How does a small protein hold a surface that mixes greasy helix faces, exposed loop backbone and scattered charges? Each calls for different chemistry. Here that surface belongs to a BadM/Rrf2 family transcriptional regulator from Alphaproteobacteria, and the partner is a 75-residue minibinder.

Target: MKRNSRLSLALHTLGHMAGAPDKLRTSADIADHAGTNPVVVRRVLGRLREAGLLISEKGHAGGWRLARAPQSITLADVYLALDESLVASVESDDVPSCSVEHALHRRVSSVMKDIEQSLIERLGETTISEVRGLPS

Starting binder: MSELAKRLLSLIDLLFAPIDKGNASENLYDLADFLIGVAVYNSKGDPEFEKRAKEREEEFKKKEEERKKKKEKEQ

Co-folded model of the target and the binder:
Amino acid sequence: MKRNSRLSLALHTLGHMAGAPDKLRTSADIADHAGTNPVVVRRVLGRLREAGLLISEKGHAGGWRLARAPQSITLADVYLALDESLVASVESDDVPSCSVEHALHRRVSSVMKDIEQSLIERLGETTISEVRGLPS
Amino acid sequence: MSELAKRLLSLIDLLFAPIDKGNASENLYDLADFLIGVAVYNSKGDPEFEKRAKEREEEFKKKEEERKKKKEKEQ
Repeated sequence: MKRNSRLSLALHTLGHMAGAPDKLRTSADIADHAGTNPVVVRRVLGRLREAGLLISEKGHAGGWRLARAPQSITLADVYLALDESLVASVESDDVPSCSVEHALHRRVSSVMKDIEQSLIERLGETTISEVRGLPS
Repeated sequence: MSELAKRLLSLIDLLFAPIDKGNASENLYDLADFLIGVAVYNSKGDPEFEKRAKEREEEFKKKEEERKKKKEKEQ
């Protein structure tokens, strides 16, 4: 059983947290539910904390919880916090010298960026509150 | 079907397009898997939504099988 993507871990974790937003959860508990280890959990959730989506509390009774109401956190917020692409880029520094080929290359790259932007906008329409309660 | 149901199904379909064109990253596959799971889970008690969510789940399994075959040939 593998959950290898940082995005998948983040989405499942935040979706689960949305069901009990005030409860602190340790990295170990999150790792057990996700089938991974606490080092991976801390690395991923640290990125979410830096983006203002999570708060961590240190110490014996410490853990992670949502920094904002689940209704205010979108799937796009999670994606952007991790800074990972969904669509492969066709950009290249090795652009042909021909102006026609250069213009076509730029148009293809623009289309791919537009596709990813459309995905981000659509992800921004759904909150983690709306996806809460997933089995885990 | 609810507005959430329609939005989830539409988003899944949008994710399938880059997969079909060969432009999808591993993150896009994981996102599609996540959203399909959300749709299936939230479809309980709504037969129309359940049918449509299960259709996407089955189609996604085919895309994953095609992806695995492609990776095996490249290795």

All structures and binding effects are predictions from evaluating modelled interfaces, not measurements. Each step mutates the parent sequence, meaning the best binder so far. Residues are the binder's unless marked as the target's.

## Step 1

Q: In helix 2, L31 packs against target L86 and L123, while Y41 lies on target G133 and P135, hydrogen-bonding to the G133 backbone. Is L31→F/Y41→Q predicted to weaken or strengthen the grip?

A: Weaken it. F31 additionally reaches target L7, L11, L75 and Y79, but Q41 only grazes target G133. Losing tyrosine's ring and hydrogen bond may outweigh the extra packing.

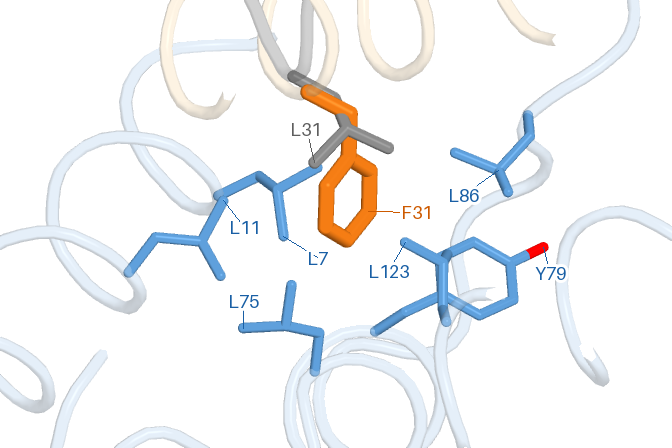
L31→F (old side chain gray, new orange) among target L7, L11, L75, Y79, L86 and L123 (blue). The close-ups each come from a single predicted structure, whose polar contacts are dashed; the discussion ignores those that don't recur across predictions.

## Step 2

Q: R7 in helix 1 salt-bridges target E130; loop residue S25 hydrogen-bonds to the backbone of target S85 and L86. Would R7→K/S25→W be expected to beat the parent sequence at binding?

A: Probably not; it falls short. K7 keeps arginine's contacts. W25 touches target L86 and M112, but its backbone bonds vanish, as do hydrogen bonds from N23 and N27, suggesting that bulk displaces the loop.

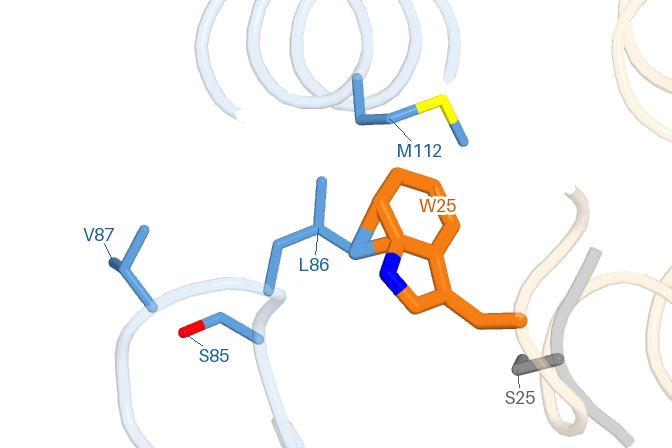
S25→W beside target S85, L86, V87 and M112.

## Step 3

Q: In helix 2, F34 contacts target L11, H12 and L134, and V38 contacts target V131 and L134. Does F34→L/V38→T raise, lower or preserve predicted binding?

A: It lowers it. T38 gains a hydrogen bond to the target R132 backbone, but both positions lose target L134, and Y41 loses its hydrogen bond. The new pair probably covers this greasy patch less well.

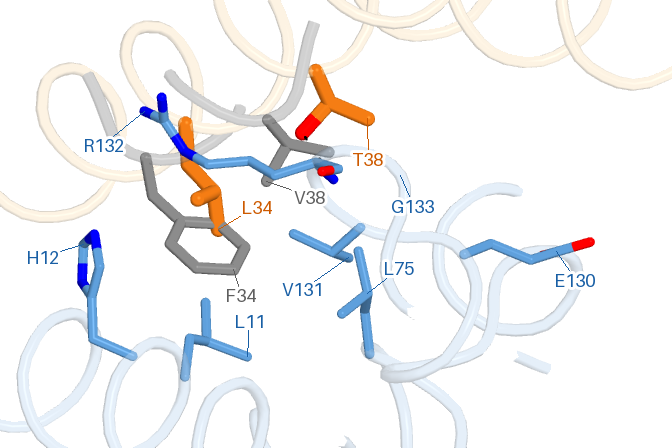
F34→L/V38→T with target L11, H12, V131 and R132.

## Step 4

Q: L4 in helix 1 rests against target E130, and F34 spans target L11, H12 and L134. Does L4→Q/F34→V loosen or tighten the modelled grip?

A: It loosens it greatly. Q4 still meets target E130, but V34 retains only target H12, and Y41's hydrogen bond goes. Valine seems too short.

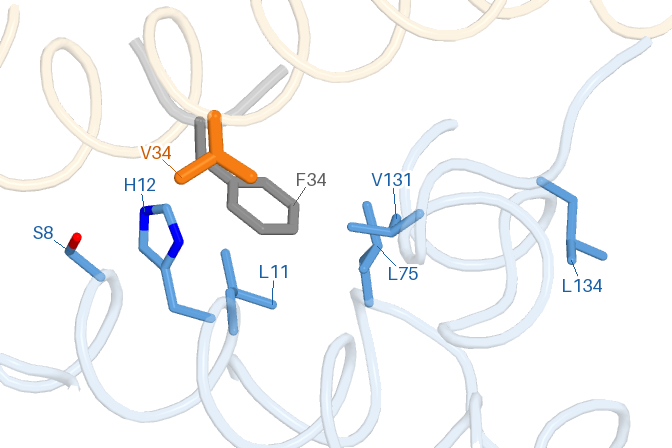
F34→V near target L11, H12 and L134.

## Step 5

Q: L11 in helix 1 touches target L123, and S25 bonds to the backbone of target S85 and L86. If built, would L11→F/S25→T be expected to outbind the parent sequence?

A: Most likely, yes, and it becomes the new parent sequence. F11 adds target R122; T25 keeps serine's bonds and adds target V87. Either may help by extending packing while preserving existing contacts.

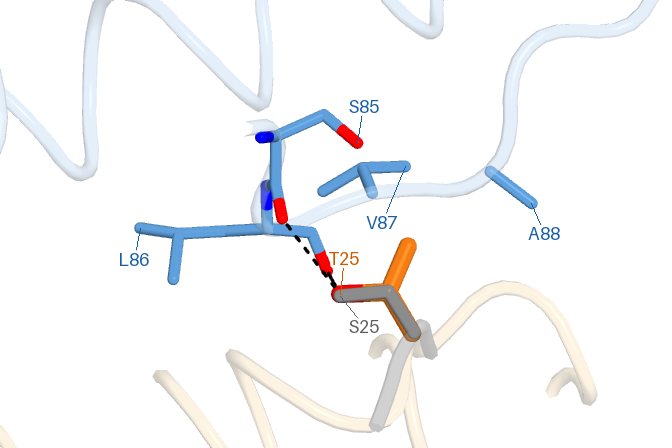
S25→T alongside target S85, L86, V87 and A88.

## Step 6

Q: E26 in helix 2 and K70 in helix 3 make no lasting target contact. Is E26→D/K70→R predicted to raise, lower or preserve binding?

A: Preserve it, so the parent sequence stays. Both replacements keep their charge and remain off the target, which probably explains the tie, although L14 slips off target R122.

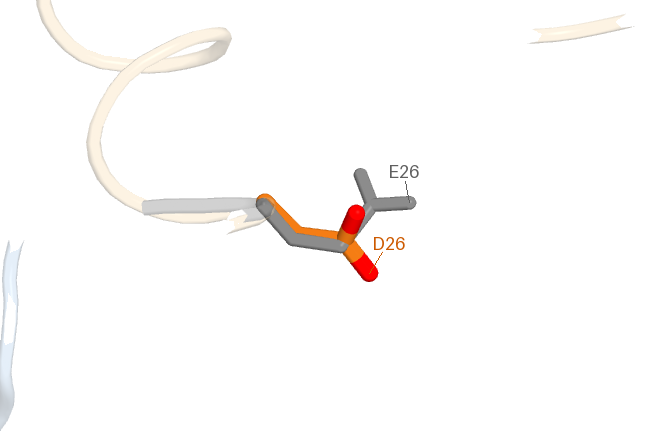
E26→D, with no target residue close enough to draw.

## Step 7

Q: Loop residue N23 touches target M112 and pairs backbones with target A88; L31 meets target L86 and L123. Does N23→Q/L31→A weaken or strengthen the computed grip?

A: It weakens it sharply. Q23 loses the backbone bond, and A31 scarcely reaches target L86. A loosened loop and a hydrophobic gap could both contribute, despite contacts gained elsewhere.

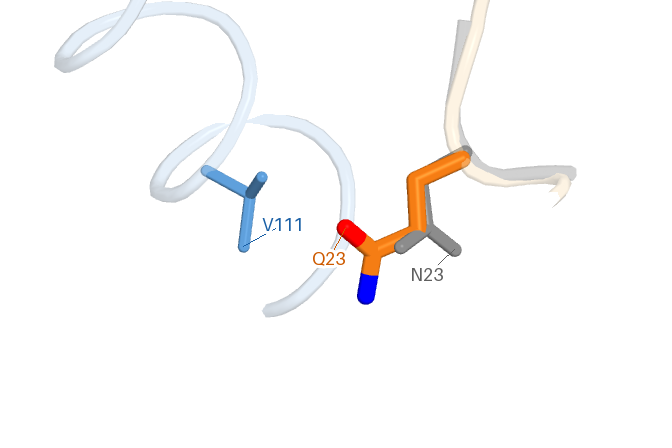
N23→Q near target V111, with the old binder laid onto the new pose.

## Step 8

Q: G37 and N42 in helix 2 have no steady partners on the target. Should G37→D/N42→R outperform the parent sequence in predicted binding?

A: Most likely, yes, and both mutations carry forward. D37 salt-bridges target R3 and touches target L134. R42 hydrogen-bonds to the target E130 backbone. These additions apparently outweigh R42's closeness to the like-charged target R132.

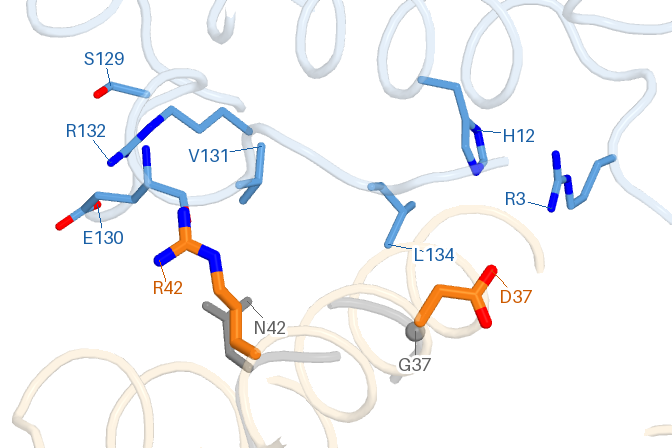
G37→D/N42→R with target R3, E130, R132 and L134.

## Step 9

Q: F34 and V38 both cover target V131 and L134, with F34 also on target L11 and H12. Does F34→I/V38→A raise, lower or preserve modelled binding?

A: It lowers it substantially. I34 loses target V131, A38 loses target L134, and Y41 gives up its hydrogen bond and target P135. Smaller side chains probably underfill the patch.

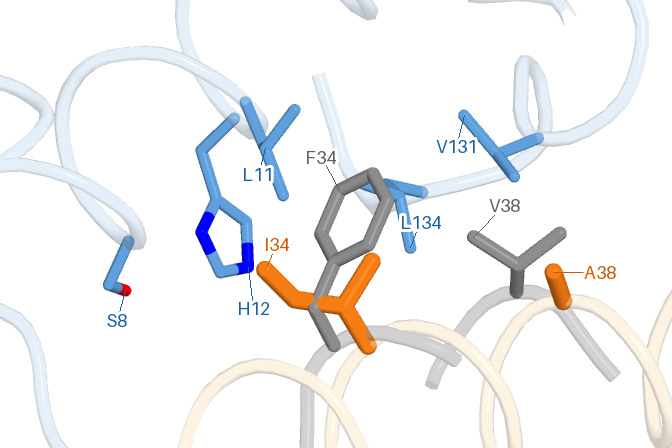
F34→I/V38→A facing target L11, H12, V131 and L134.

## Step 10

Q: L15 in helix 1 leans on target L119; K71 in helix 3 has no steady contact. Is L15→H/K71→E expected to weaken or strengthen the hold?

A: Weaken it severely, with no reliable bound arrangement emerging. Polar histidine against leucine is the likelier cause, though the charge reversal is not tested alone.

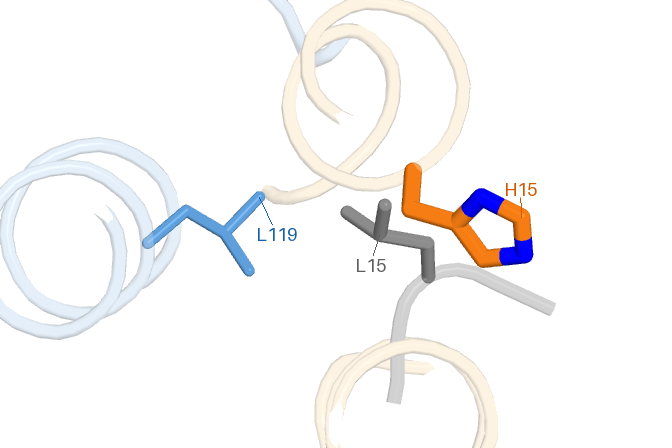
L15→H by target L119, with the variant laid onto the earlier design's pose.

## Step 11

Q: Y41 covers target G133, L134 and P135, and R42 bonds to the target E130 backbone. Would Y41→H/R42→P be predicted to bind better than the parent sequence?

A: Probably not; it falls far short. Neither new residue holds the target, and D37 leaves target L134. Histidine offers less reach, while proline may distort helix 2.

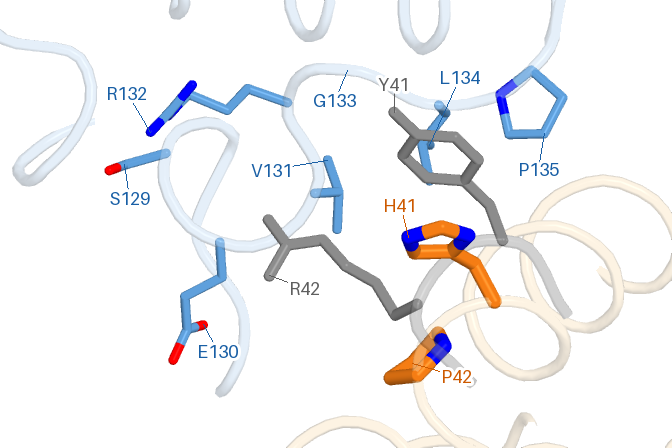
Y41→H/R42→P near target E130, G133, L134 and P135.

## Step 12

Q: R7 touches target E125 and salt-bridges target E130, whose backbone R42 engages. Does R7→Y/R42→Y raise, lower or preserve computed binding?

A: It lowers it drastically, and the binder cannot be placed with confidence. Removing both positive charges around target E130 is a plausible cause.

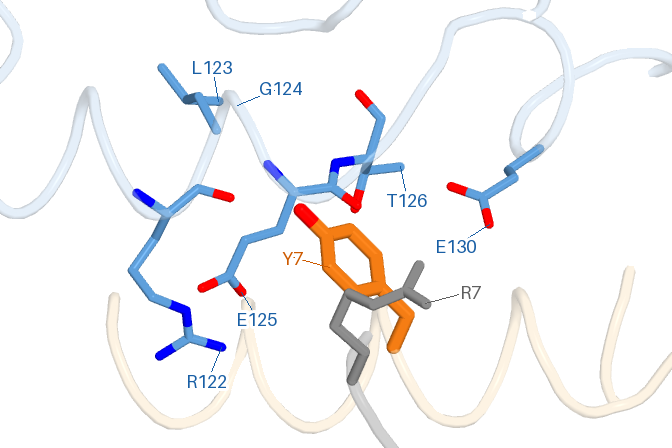
R7→Y near target E125 and E130, with the variant laid onto the earlier design's pose.

## Step 13

Q: E26 lies off the interface, while F34 contacts target L11, H12, V131 and L134. Does E26→D/F34→W weaken or strengthen the predicted grip?

A: It weakens it. W34 reaches target L75 but abandons target H12 and L134, and D37 also loses target L134. Since D26 still touches nothing and seemed harmless in step 6, tryptophan's fit is the likely problem.

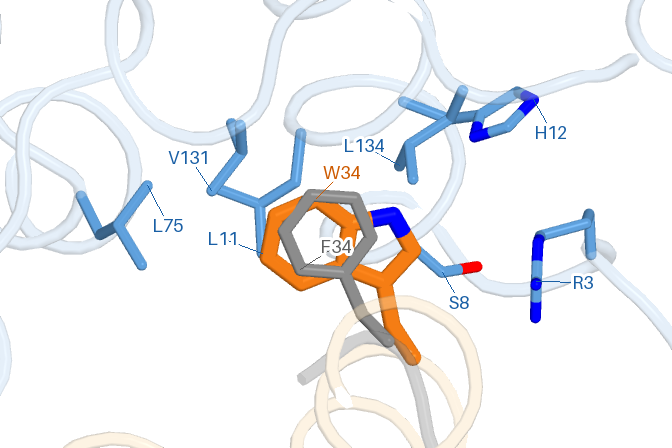
F34→W among target L11, H12, L75, V131 and L134.

## Step 14

Q: F11 sits against target R122 and L123; T25 grips the target's S85–V87 stretch. Would F11→W/T25→Y be expected to beat the parent sequence?

A: Probably not; it trails badly, with no dependable bound structure. Either enlargement could crowd the interface, and a ring at 25 echoes step 2.

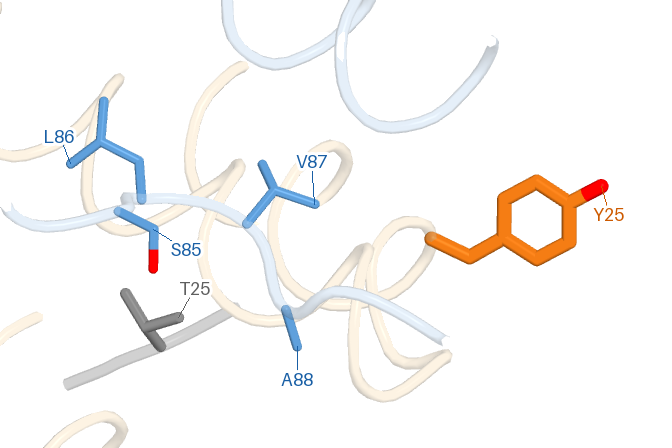
T25→Y beside target S85, L86 and V87, with the variant laid onto the earlier design's pose.

## Step 15

Q: L14 in helix 1 contacts target R122, and R42 bonds to the target E130 backbone. Is L14→V/R42→M predicted to raise, lower or preserve binding?

A: Lower it markedly. V14 only brushes target L119 and R122, and M42 hardly meets target E130. Valine's shorter reach and methionine's lack of a side-chain hydrogen-bond donor may both matter.

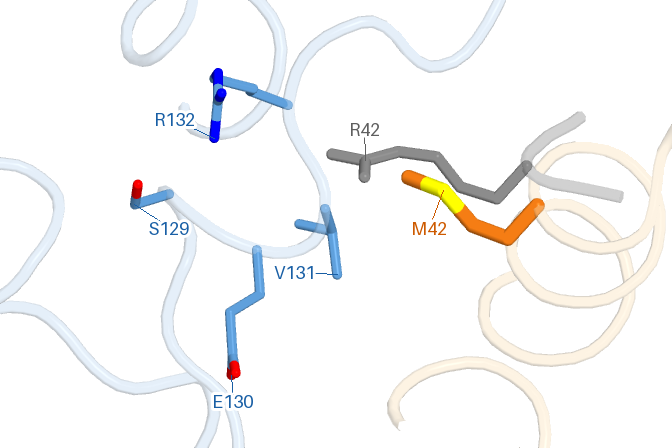
R42→M near target S129, E130, V131 and R132.

## Step 16

Q: Loop residue A24 skims target L86; Y41 covers target G133–P135 and bonds to the G133 backbone. Does A24→L/Y41→F loosen or tighten the modelled hold?

A: It loosens it greatly, leaving the binder's position uncertain. Phenylalanine lacks tyrosine's hydroxyl and leucine may crowd the loop, but there are no contacts to settle which matters.

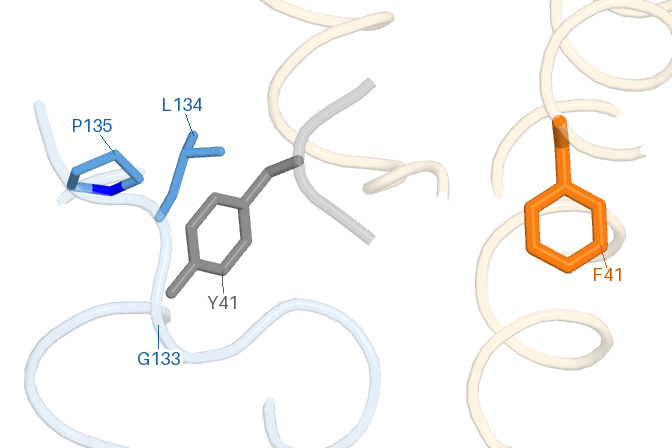
Y41→F by target G133, L134 and P135, with the variant laid onto the earlier design's pose.

## Step 17

Q: N23 contacts target A88 and M112; N27, early in helix 2, hydrogen-bonds to target E84 and the S85 backbone. Would N23→I/N27→P be expected to outbind the parent sequence?

A: Most likely, yes, and it takes over. I23 keeps both contacts, while P27 trades hydrogen bonds for packing against target E84. R7 and S10 regain hydrogen bonds to target E125 and R122. Isoleucine may suit methionine better, and proline may stiffen the helix's first turn.

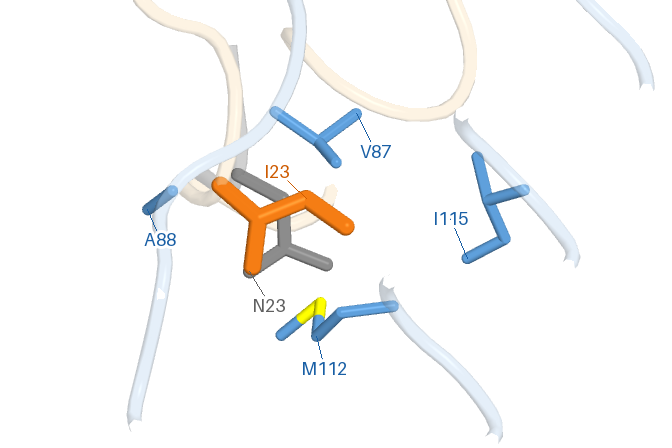
N23→I with target V87, A88, M112 and I115.

## What this target wants

The best design carries L11→F/N23→I/S25→T/N27→P/G37→D/N42→R. It is predicted to bind far better than the start, through a confidently modelled interface.

Final binder: MSELAKRLLSFIDLLFAPIDKGIATEPLYDLADFLIDVAVYRSKGDPEFEKRAKEREEEFKKKEEERKKKKEKEQ

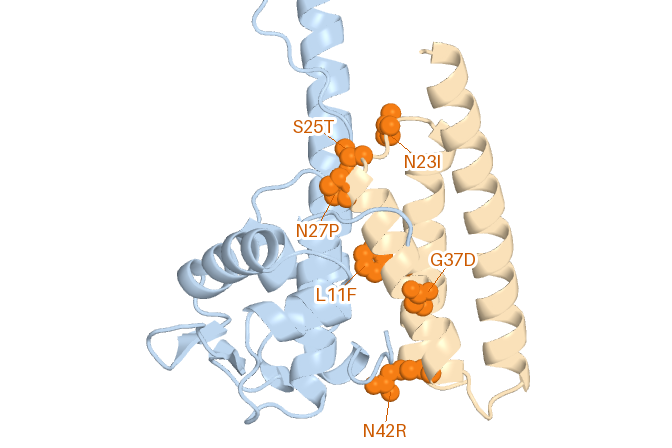
The final complex, with the target pale blue, the binder pale orange and side chains differing from the start as orange spheres.

Mutations come in pairs, so individual preferences are inferred. On helix 1, the predictions favor a positive charge at 7 for target E130, and hydrophobic F11, L14 and L15 against target L119, R122 and L123. In the loop, they favor I23 against target M112 and a small hydroxyl side chain at 25 for the target's S85–L86 backbone, followed by P27.

On helix 2, they favor L31 against target L86 and L123, with F34 and V38 covering target V131 and L134. Y41 and R42 supply hydrogen bonds to the target's backbone. D37 touches target L134, though its salt bridge is absent from the final model.

The predictions disfavor large rings at 25, shrinking the hydrophobic side chains at 14, 31 or 38, a polar residue at 15, and every tested replacement of F34, Y41 or R42.